Edits to a minibinder against YhcF

The target is the DNA-binding transcriptional regulator YhcF (GntR family) from Curtobacterium.

Target sequence: MIGSGAPTGADAIAELIRGQIAVGLLAPGARLPSVRQLARDMSVAPGTVAKAFQRLDAEGFVVTRLGSGTRVAERSGALPGAILDTLRRSVEDADRHNVGIEQLHAALDAMWAAEHPTPPE

Starting binder: GAEALLRRFVRLLEAALRRGPLTAEEAERIADSLYAYMMFAYGYEVADEGPDGDGPLSREFARELDRIFDRFLEAAARQA

All structures and binding outcomes here are computed predictions, with no experiment behind them.

Problem 1. Should I expect p.Asp66Leu, in the starting binder's third helix, to leave binding intact, or change it?

Solution. Change it, much for the worse, the prediction says. Binder Asp66 forms a salt bridge with target Arg36, whereas the leucine variant finds no reliable docking position. Losing that charge pair is the likely cause. The starting binder remains the current lead.

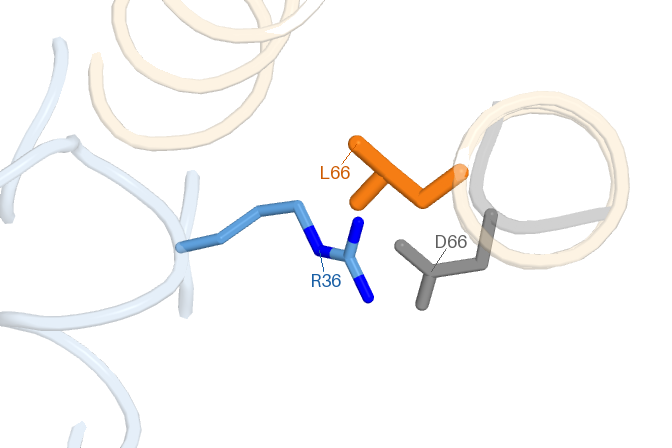
The edit p.Asp66Leu, overlaid on the earlier pose beside target Arg36, with the old side chain gray, the new one orange and the target blue. Throughout, dashed lines are the polar contacts of just the one model drawn; a bond that most other predictions lack is treated as absent in the text.

Problem 2. Does p.Tyr35Gln, in the second helix, weaken binding?

Solution. Yes, it is predicted to. Binder Tyr35 rests against target Val35, Arg36 and Pro46; with glutamine, the binder's placement becomes uncertain. This largely nonpolar patch probably suits a ring better than a flexible amide.

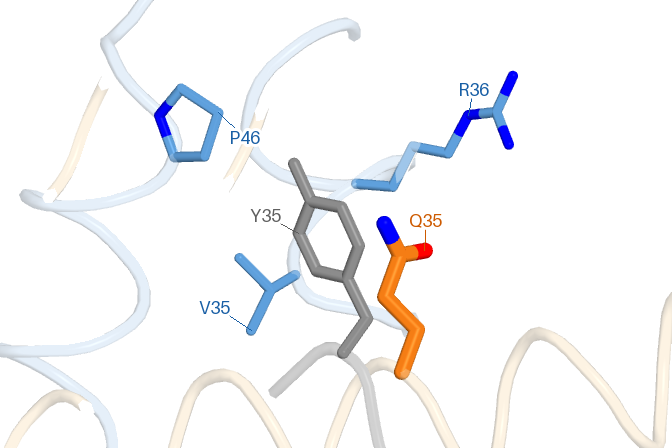
The edit p.Tyr35Gln with target Val35, Arg36 and Pro46.

Problem 3. Is it true that p.Leu34Val + p.Asp66Leu would leave binding unaffected?

Solution. No, predicted binding drops sharply. The edits shorten a second-helix side chain touching target Leu66 and remove a bridge to target Arg36, leaving no convincing complex. Since p.Asp66Leu is very damaging alone, valine's effect is unknown.

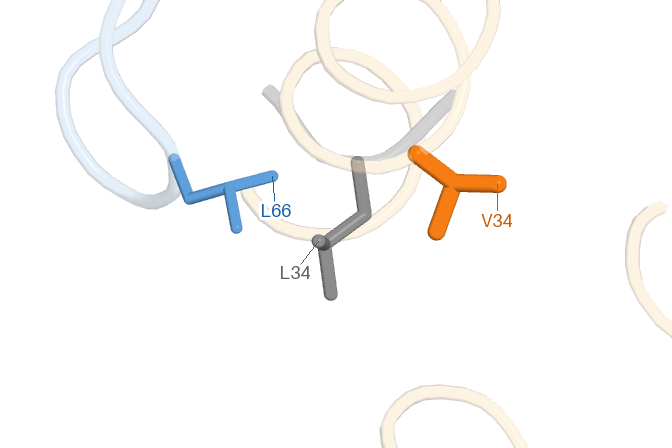
The edit p.Leu34Val with target Leu66.

Problem 4. Is the p.Leu34Tyr + p.Gly53Arg variant a stronger binder?

Solution. No, it is predicted to be far weaker. Binder Leu34 meets target Leu66, while the binder's loop residue Gly53 grazes target Gly47, Thr48 and Lys51. The variant has no dependable placement. Added bulk at either site, or positive charge near the lysine, could be responsible.

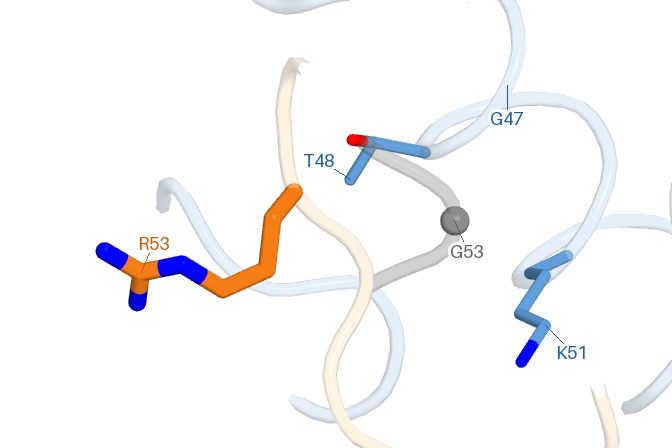
The edit p.Gly53Arg, overlaid on the earlier pose, with target Gly47, Thr48 and Lys51.

Problem 5. Is the third-helix variant p.Phe69Tyr worse at binding than the current lead?

Solution. No, it is predicted to be better, and becomes the current lead. Both rings lie against target Arg36. Elsewhere, binder Phe40 gains a backbone hydrogen bond to target Gln54, and binder Asp54 loses its packing against target Ala45. A hydroxyl may suit the arginine's polar surroundings, though the local contacts do not explain the gain.

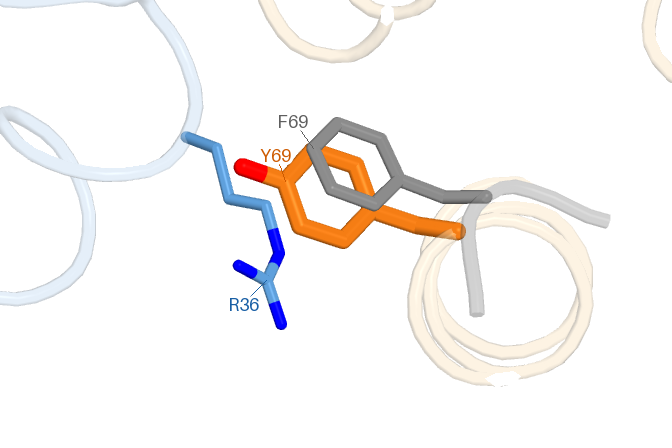
The edit p.Phe69Tyr with target Arg36.

Problem 6. Should I expect p.Tyr44Leu + p.Asp70Gln to leave binding intact, or change it?

Solution. Expect a change for the worse. Binder position 44, in the second helix, only brushes target Gln54 with either side chain. In the third helix, neutral Gln70 loses the salt bridge that Asp70 makes with target Arg36. That seems the likelier cause, though this step does not isolate it.

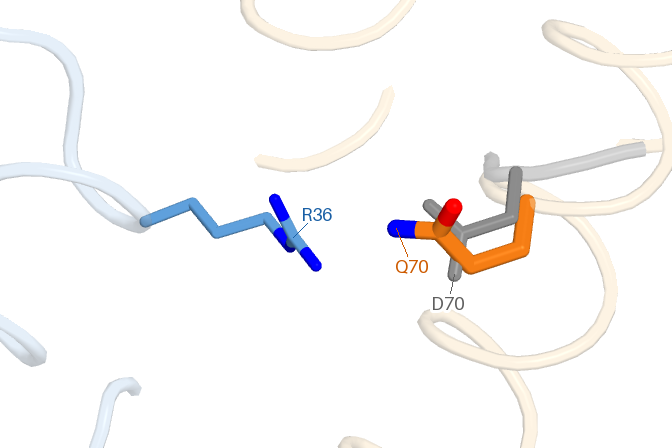
The edit p.Asp70Gln with target Arg36.

Problem 7. Does p.Ala36Trp + p.Tyr69Glu weaken binding?

Solution. Yes, greatly, in the prediction. No trustworthy complex emerges. Tryptophan may crowd target Val35, where the binder's small Ala36 fits, and glutamate removes the ring lying against target Arg36. Either edit could be to blame.

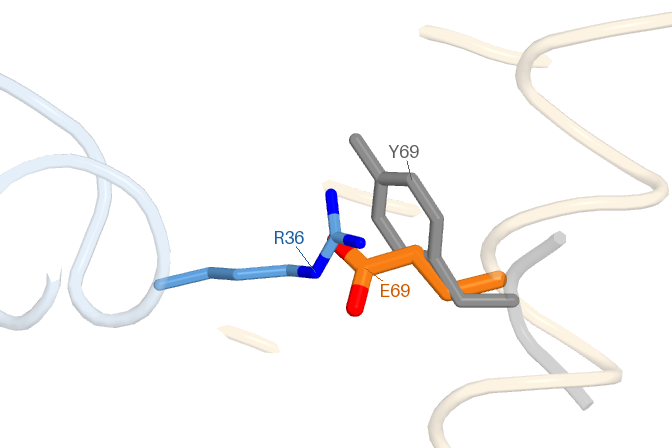
The edit p.Tyr69Glu, overlaid on the earlier pose, with target Arg36.

Problem 8. Is it true that p.Ser33Asn + p.Glu49Ile, both in the second helix, would leave binding unaffected?

Solution. No, computed binding falls steeply. Binder Ser33 hydrogen-bonds to the backbone of target Arg65 and Gly67 and touches target Leu66; binder Glu49 skims target Lys51. The variant cannot be placed reliably. Asparagine may be too large for serine's niche, but losing the acid could also matter.

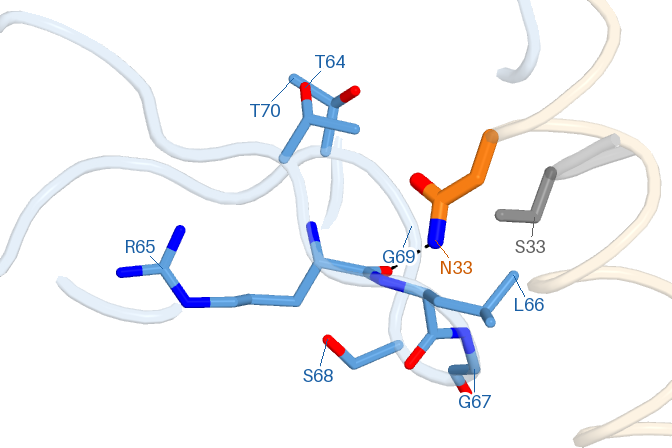
The edit p.Ser33Asn with the target stretch from Thr64 to Thr70.

Problem 9. Is the p.Tyr69His variant a stronger binder?

Solution. No, it is modelled as much weaker. Binder Tyr69 leans on target Arg36, and histidine leaves the docking unresolved. Since phenylalanine also serves here, the arginine seems to favor a larger, more hydrophobic ring than histidine's.

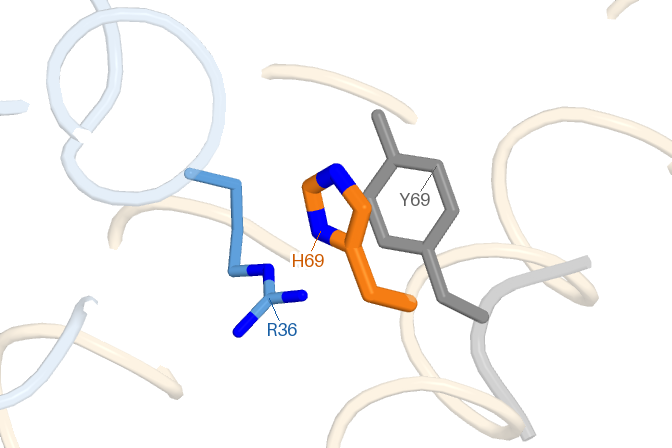
The edit p.Tyr69His with target Arg36.

Problem 10. Is the p.Tyr35Trp + p.Asp66Glu variant worse at binding than the current lead?

Solution. Yes, it is predicted to be far worse. Binder Tyr35 covers target Val35, Arg36 and Pro46, and binder Asp66 pairs with that arginine. Both replacements keep the chemical class but add size, and no clear complex forms, suggesting a tight fit at one or both sites.

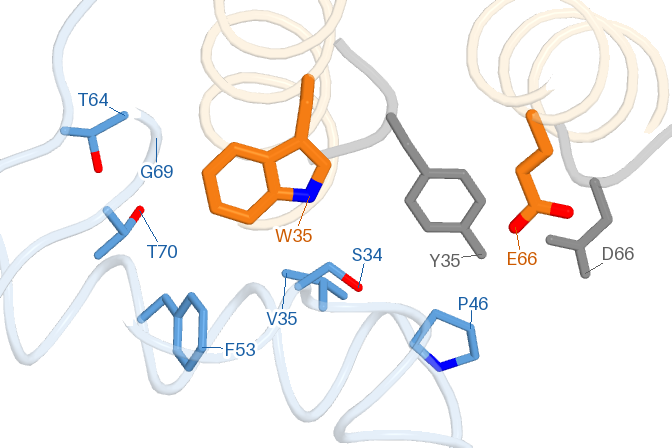
The edits p.Tyr35Trp + p.Asp66Glu with target residues including Ser34, Val35, Pro46 and Phe53.

Problem 11. Should I expect p.Met39Gly, in the second helix, to leave binding intact, or change it?

Solution. Expect a large change for the worse. Binder Met39 only grazes target Pro46, Gly47 and Ala50, yet the variant has no settled placement. Such light contacts hardly explain the loss; flexible glycine may destabilize the helix.

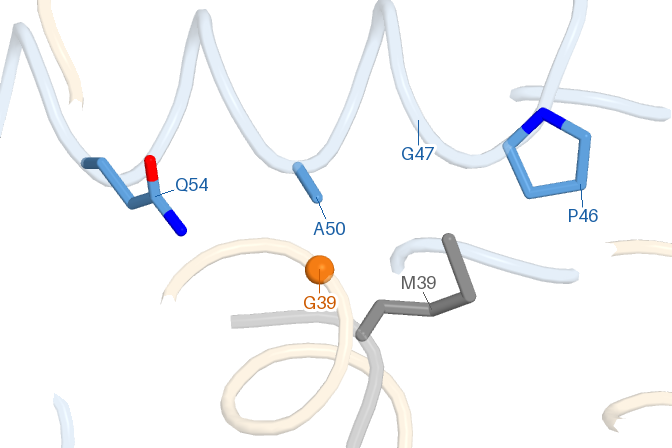
The edit p.Met39Gly with target Pro46, Gly47, Ala50 and Gln54.

Problem 12. Does p.Ala36Asp, in the second helix, weaken binding?

Solution. No, it strengthens predicted binding and joins p.Phe69Tyr in the current lead. Aspartate keeps alanine's contact with target Val35, hydrogen-bonds to its backbone and also touches target Ser34. A short carboxylate plausibly suits an exposed backbone amide here. Other contacts shift: binder Ser33, for example, trades a hydrogen bond to target Gly67 for one to target Arg31.

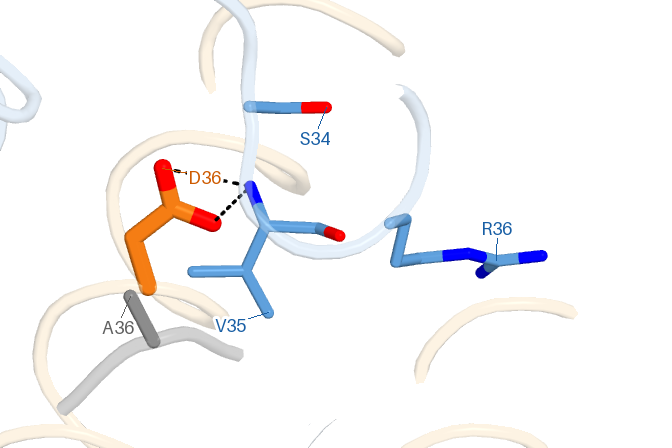
The edit p.Ala36Asp with target Ser34, Val35 and Arg36.

Problem 13. Is it true that p.Pro51Asp + p.Asp66Thr would leave binding unaffected?

Solution. No, modelled binding drops greatly. Binder Thr66 loses the bridge to target Arg36 and holds no lasting contact. Binder loop position 51 switches its backbone hydrogen bond from target Arg55 to target Lys51, which loses its bridge with binder Asp48. Blaming threonine fits step 1, but the loop edit may contribute.

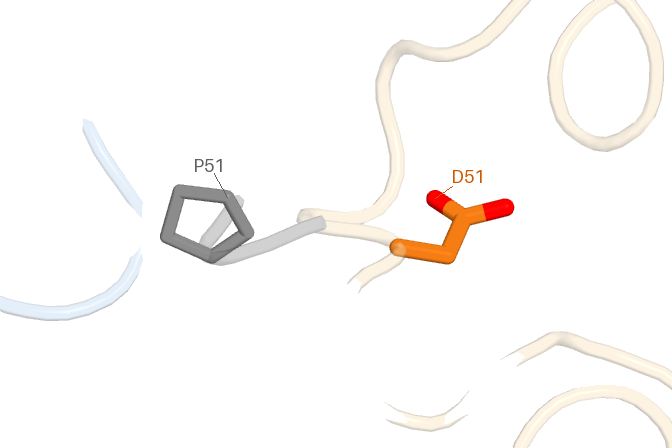
The edit p.Pro51Asp, with the old binder overlaid on the new pose and no target residue near enough to draw.

Problem 14. Is the second-helix variant p.Phe40Ser a stronger binder?

Solution. No, it is predicted to bind about as well, and is not kept. Binder Phe40 contacts target Gln54, Asp57 and Thr64, whereas serine scarcely reaches that threonine. Despite its contacts, the ring appears dispensable in this design.

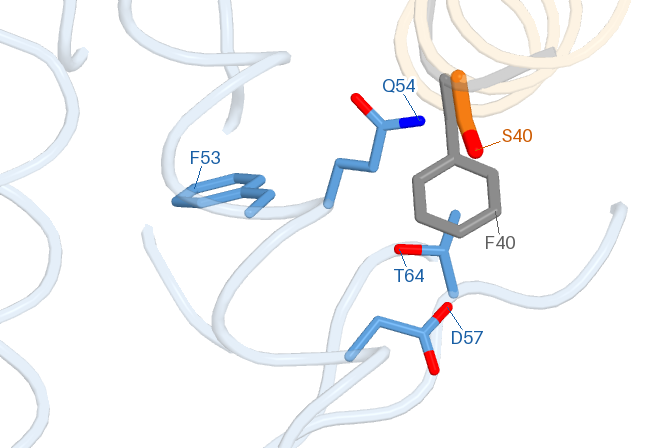
The edit p.Phe40Ser with target Phe53, Gln54, Asp57 and Thr64.

Problem 15. Is the p.Tyr37Asp + p.Gly50Asp variant worse at binding than the current lead?

Solution. No, it is predicted to be better, and both edits are kept. In the second helix, binder Asp37 retains contact with target Leu66 and adds a hydrogen bond to the backbone of target Gly67. Binder loop position 50 gives up its backbone hydrogen bond to target Lys51, while binder Phe40 settles against target Val35, Ala50 and Phe53. The new bond and packing may explain the gain, but neither edit is tested alone.

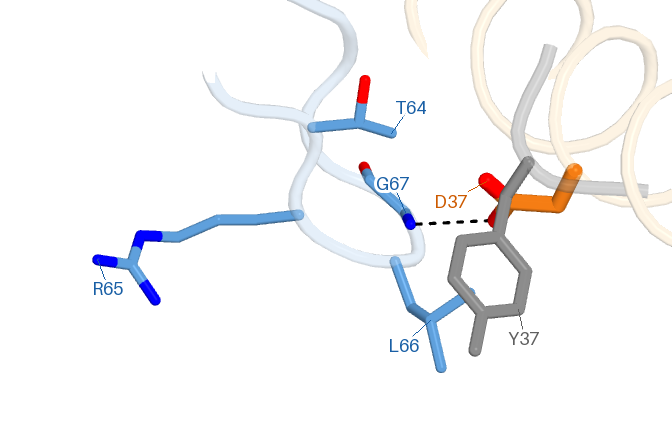
The edit p.Tyr37Asp with target Thr64, Arg65, Leu66 and Gly67.

Problem 16. Should I expect the loop edit p.Asp54Met to leave binding intact, or change it?

Solution. Expect it to become much worse. Binder Asp54 lightly touches target Ala45 and Thr48, and methionine sits more firmly against the threonine. Meanwhile, binder Ser33 swaps its hydrogen bond from target Arg31 to Gly67. These contacts do not clearly explain the loss; aspartate may help shape the loop.

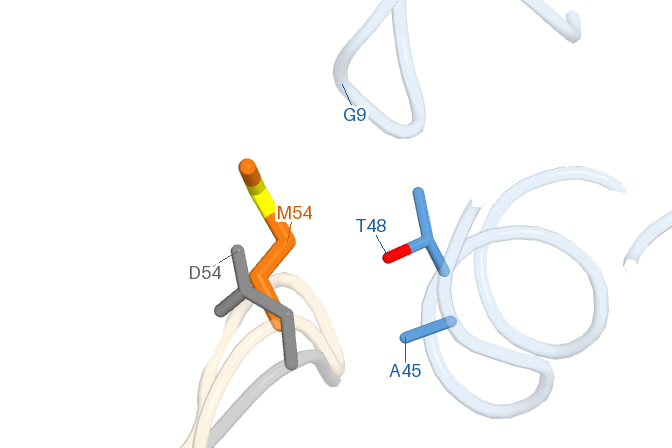
The edit p.Asp54Met with target Gly9, Ala45 and Thr48.

Problem 17. Does p.Met39Ala + p.Asp70Glu weaken binding?

Solution. Yes, in the prediction it does. Binder Met39 rests on target Pro46, whereas alanine just brushes target Ala50. Binder Glu70 preserves the bridge to target Arg36. Lost packing is a plausible cause, though the longer acid may share the blame.

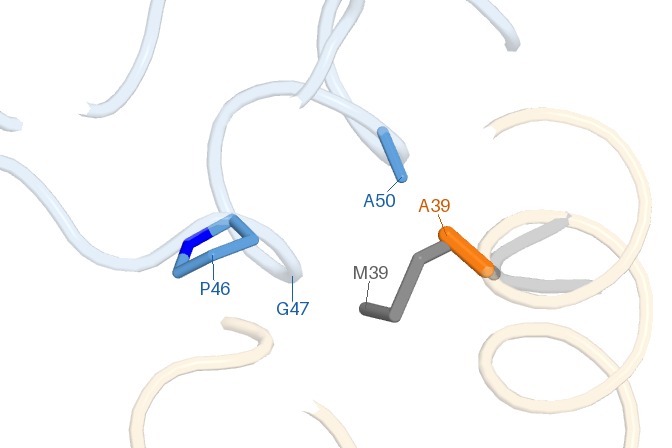
The edit p.Met39Ala with target Pro46, Gly47 and Ala50.

The best design overall is p.Ala36Asp + p.Tyr37Asp + p.Gly50Asp + p.Phe69Tyr. Its interface is confidently modelled, and it is predicted to bind far better than the starting binder.

Final binder: GAEALLRRFVRLLEAALRRGPLTAEEAERIADSLYDDMMFAYGYEVADEDPDGDGPLSREFARELDRIYDRFLEAAARQA

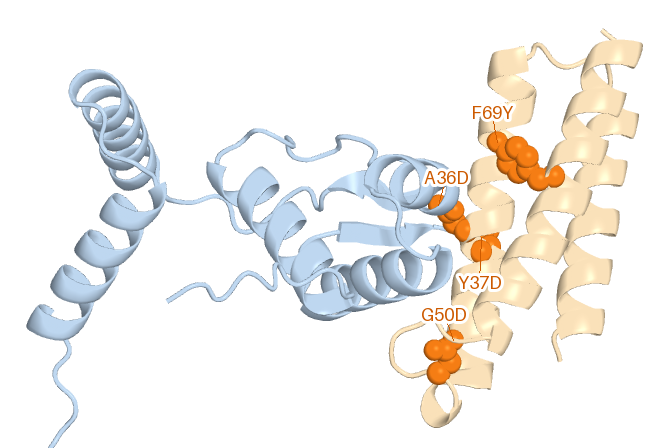
The final complex, with the target pale blue, the binder pale orange and side chains that differ from the start as orange spheres.

The predictions favor a binder that surrounds target Arg36 with short acids (Asp66 and Asp70) and aromatic rings (Tyr35 and Tyr69). In the best design, Tyr69 also hydrogen-bonds to that arginine. Along the binder's second helix, they favor small polar side chains: Ser33 reaching target Arg31, and Asp36 and Asp37 bonding to the target backbone at Val35 and Gly67. Binder Met39 supplies nonpolar packing against target Pro46. Binder Phe40 packs broadly, though serine does about as well in an earlier lead.

They also favor retaining Gly53 and Asp54 in the binder loop beside target Thr48. The changes to avoid in the binder are removing the acids around the target's Arg36, replacing the tyrosines with smaller polar residues, shortening Met39 and, judging from paired edits, adding bulk where the fit is already close.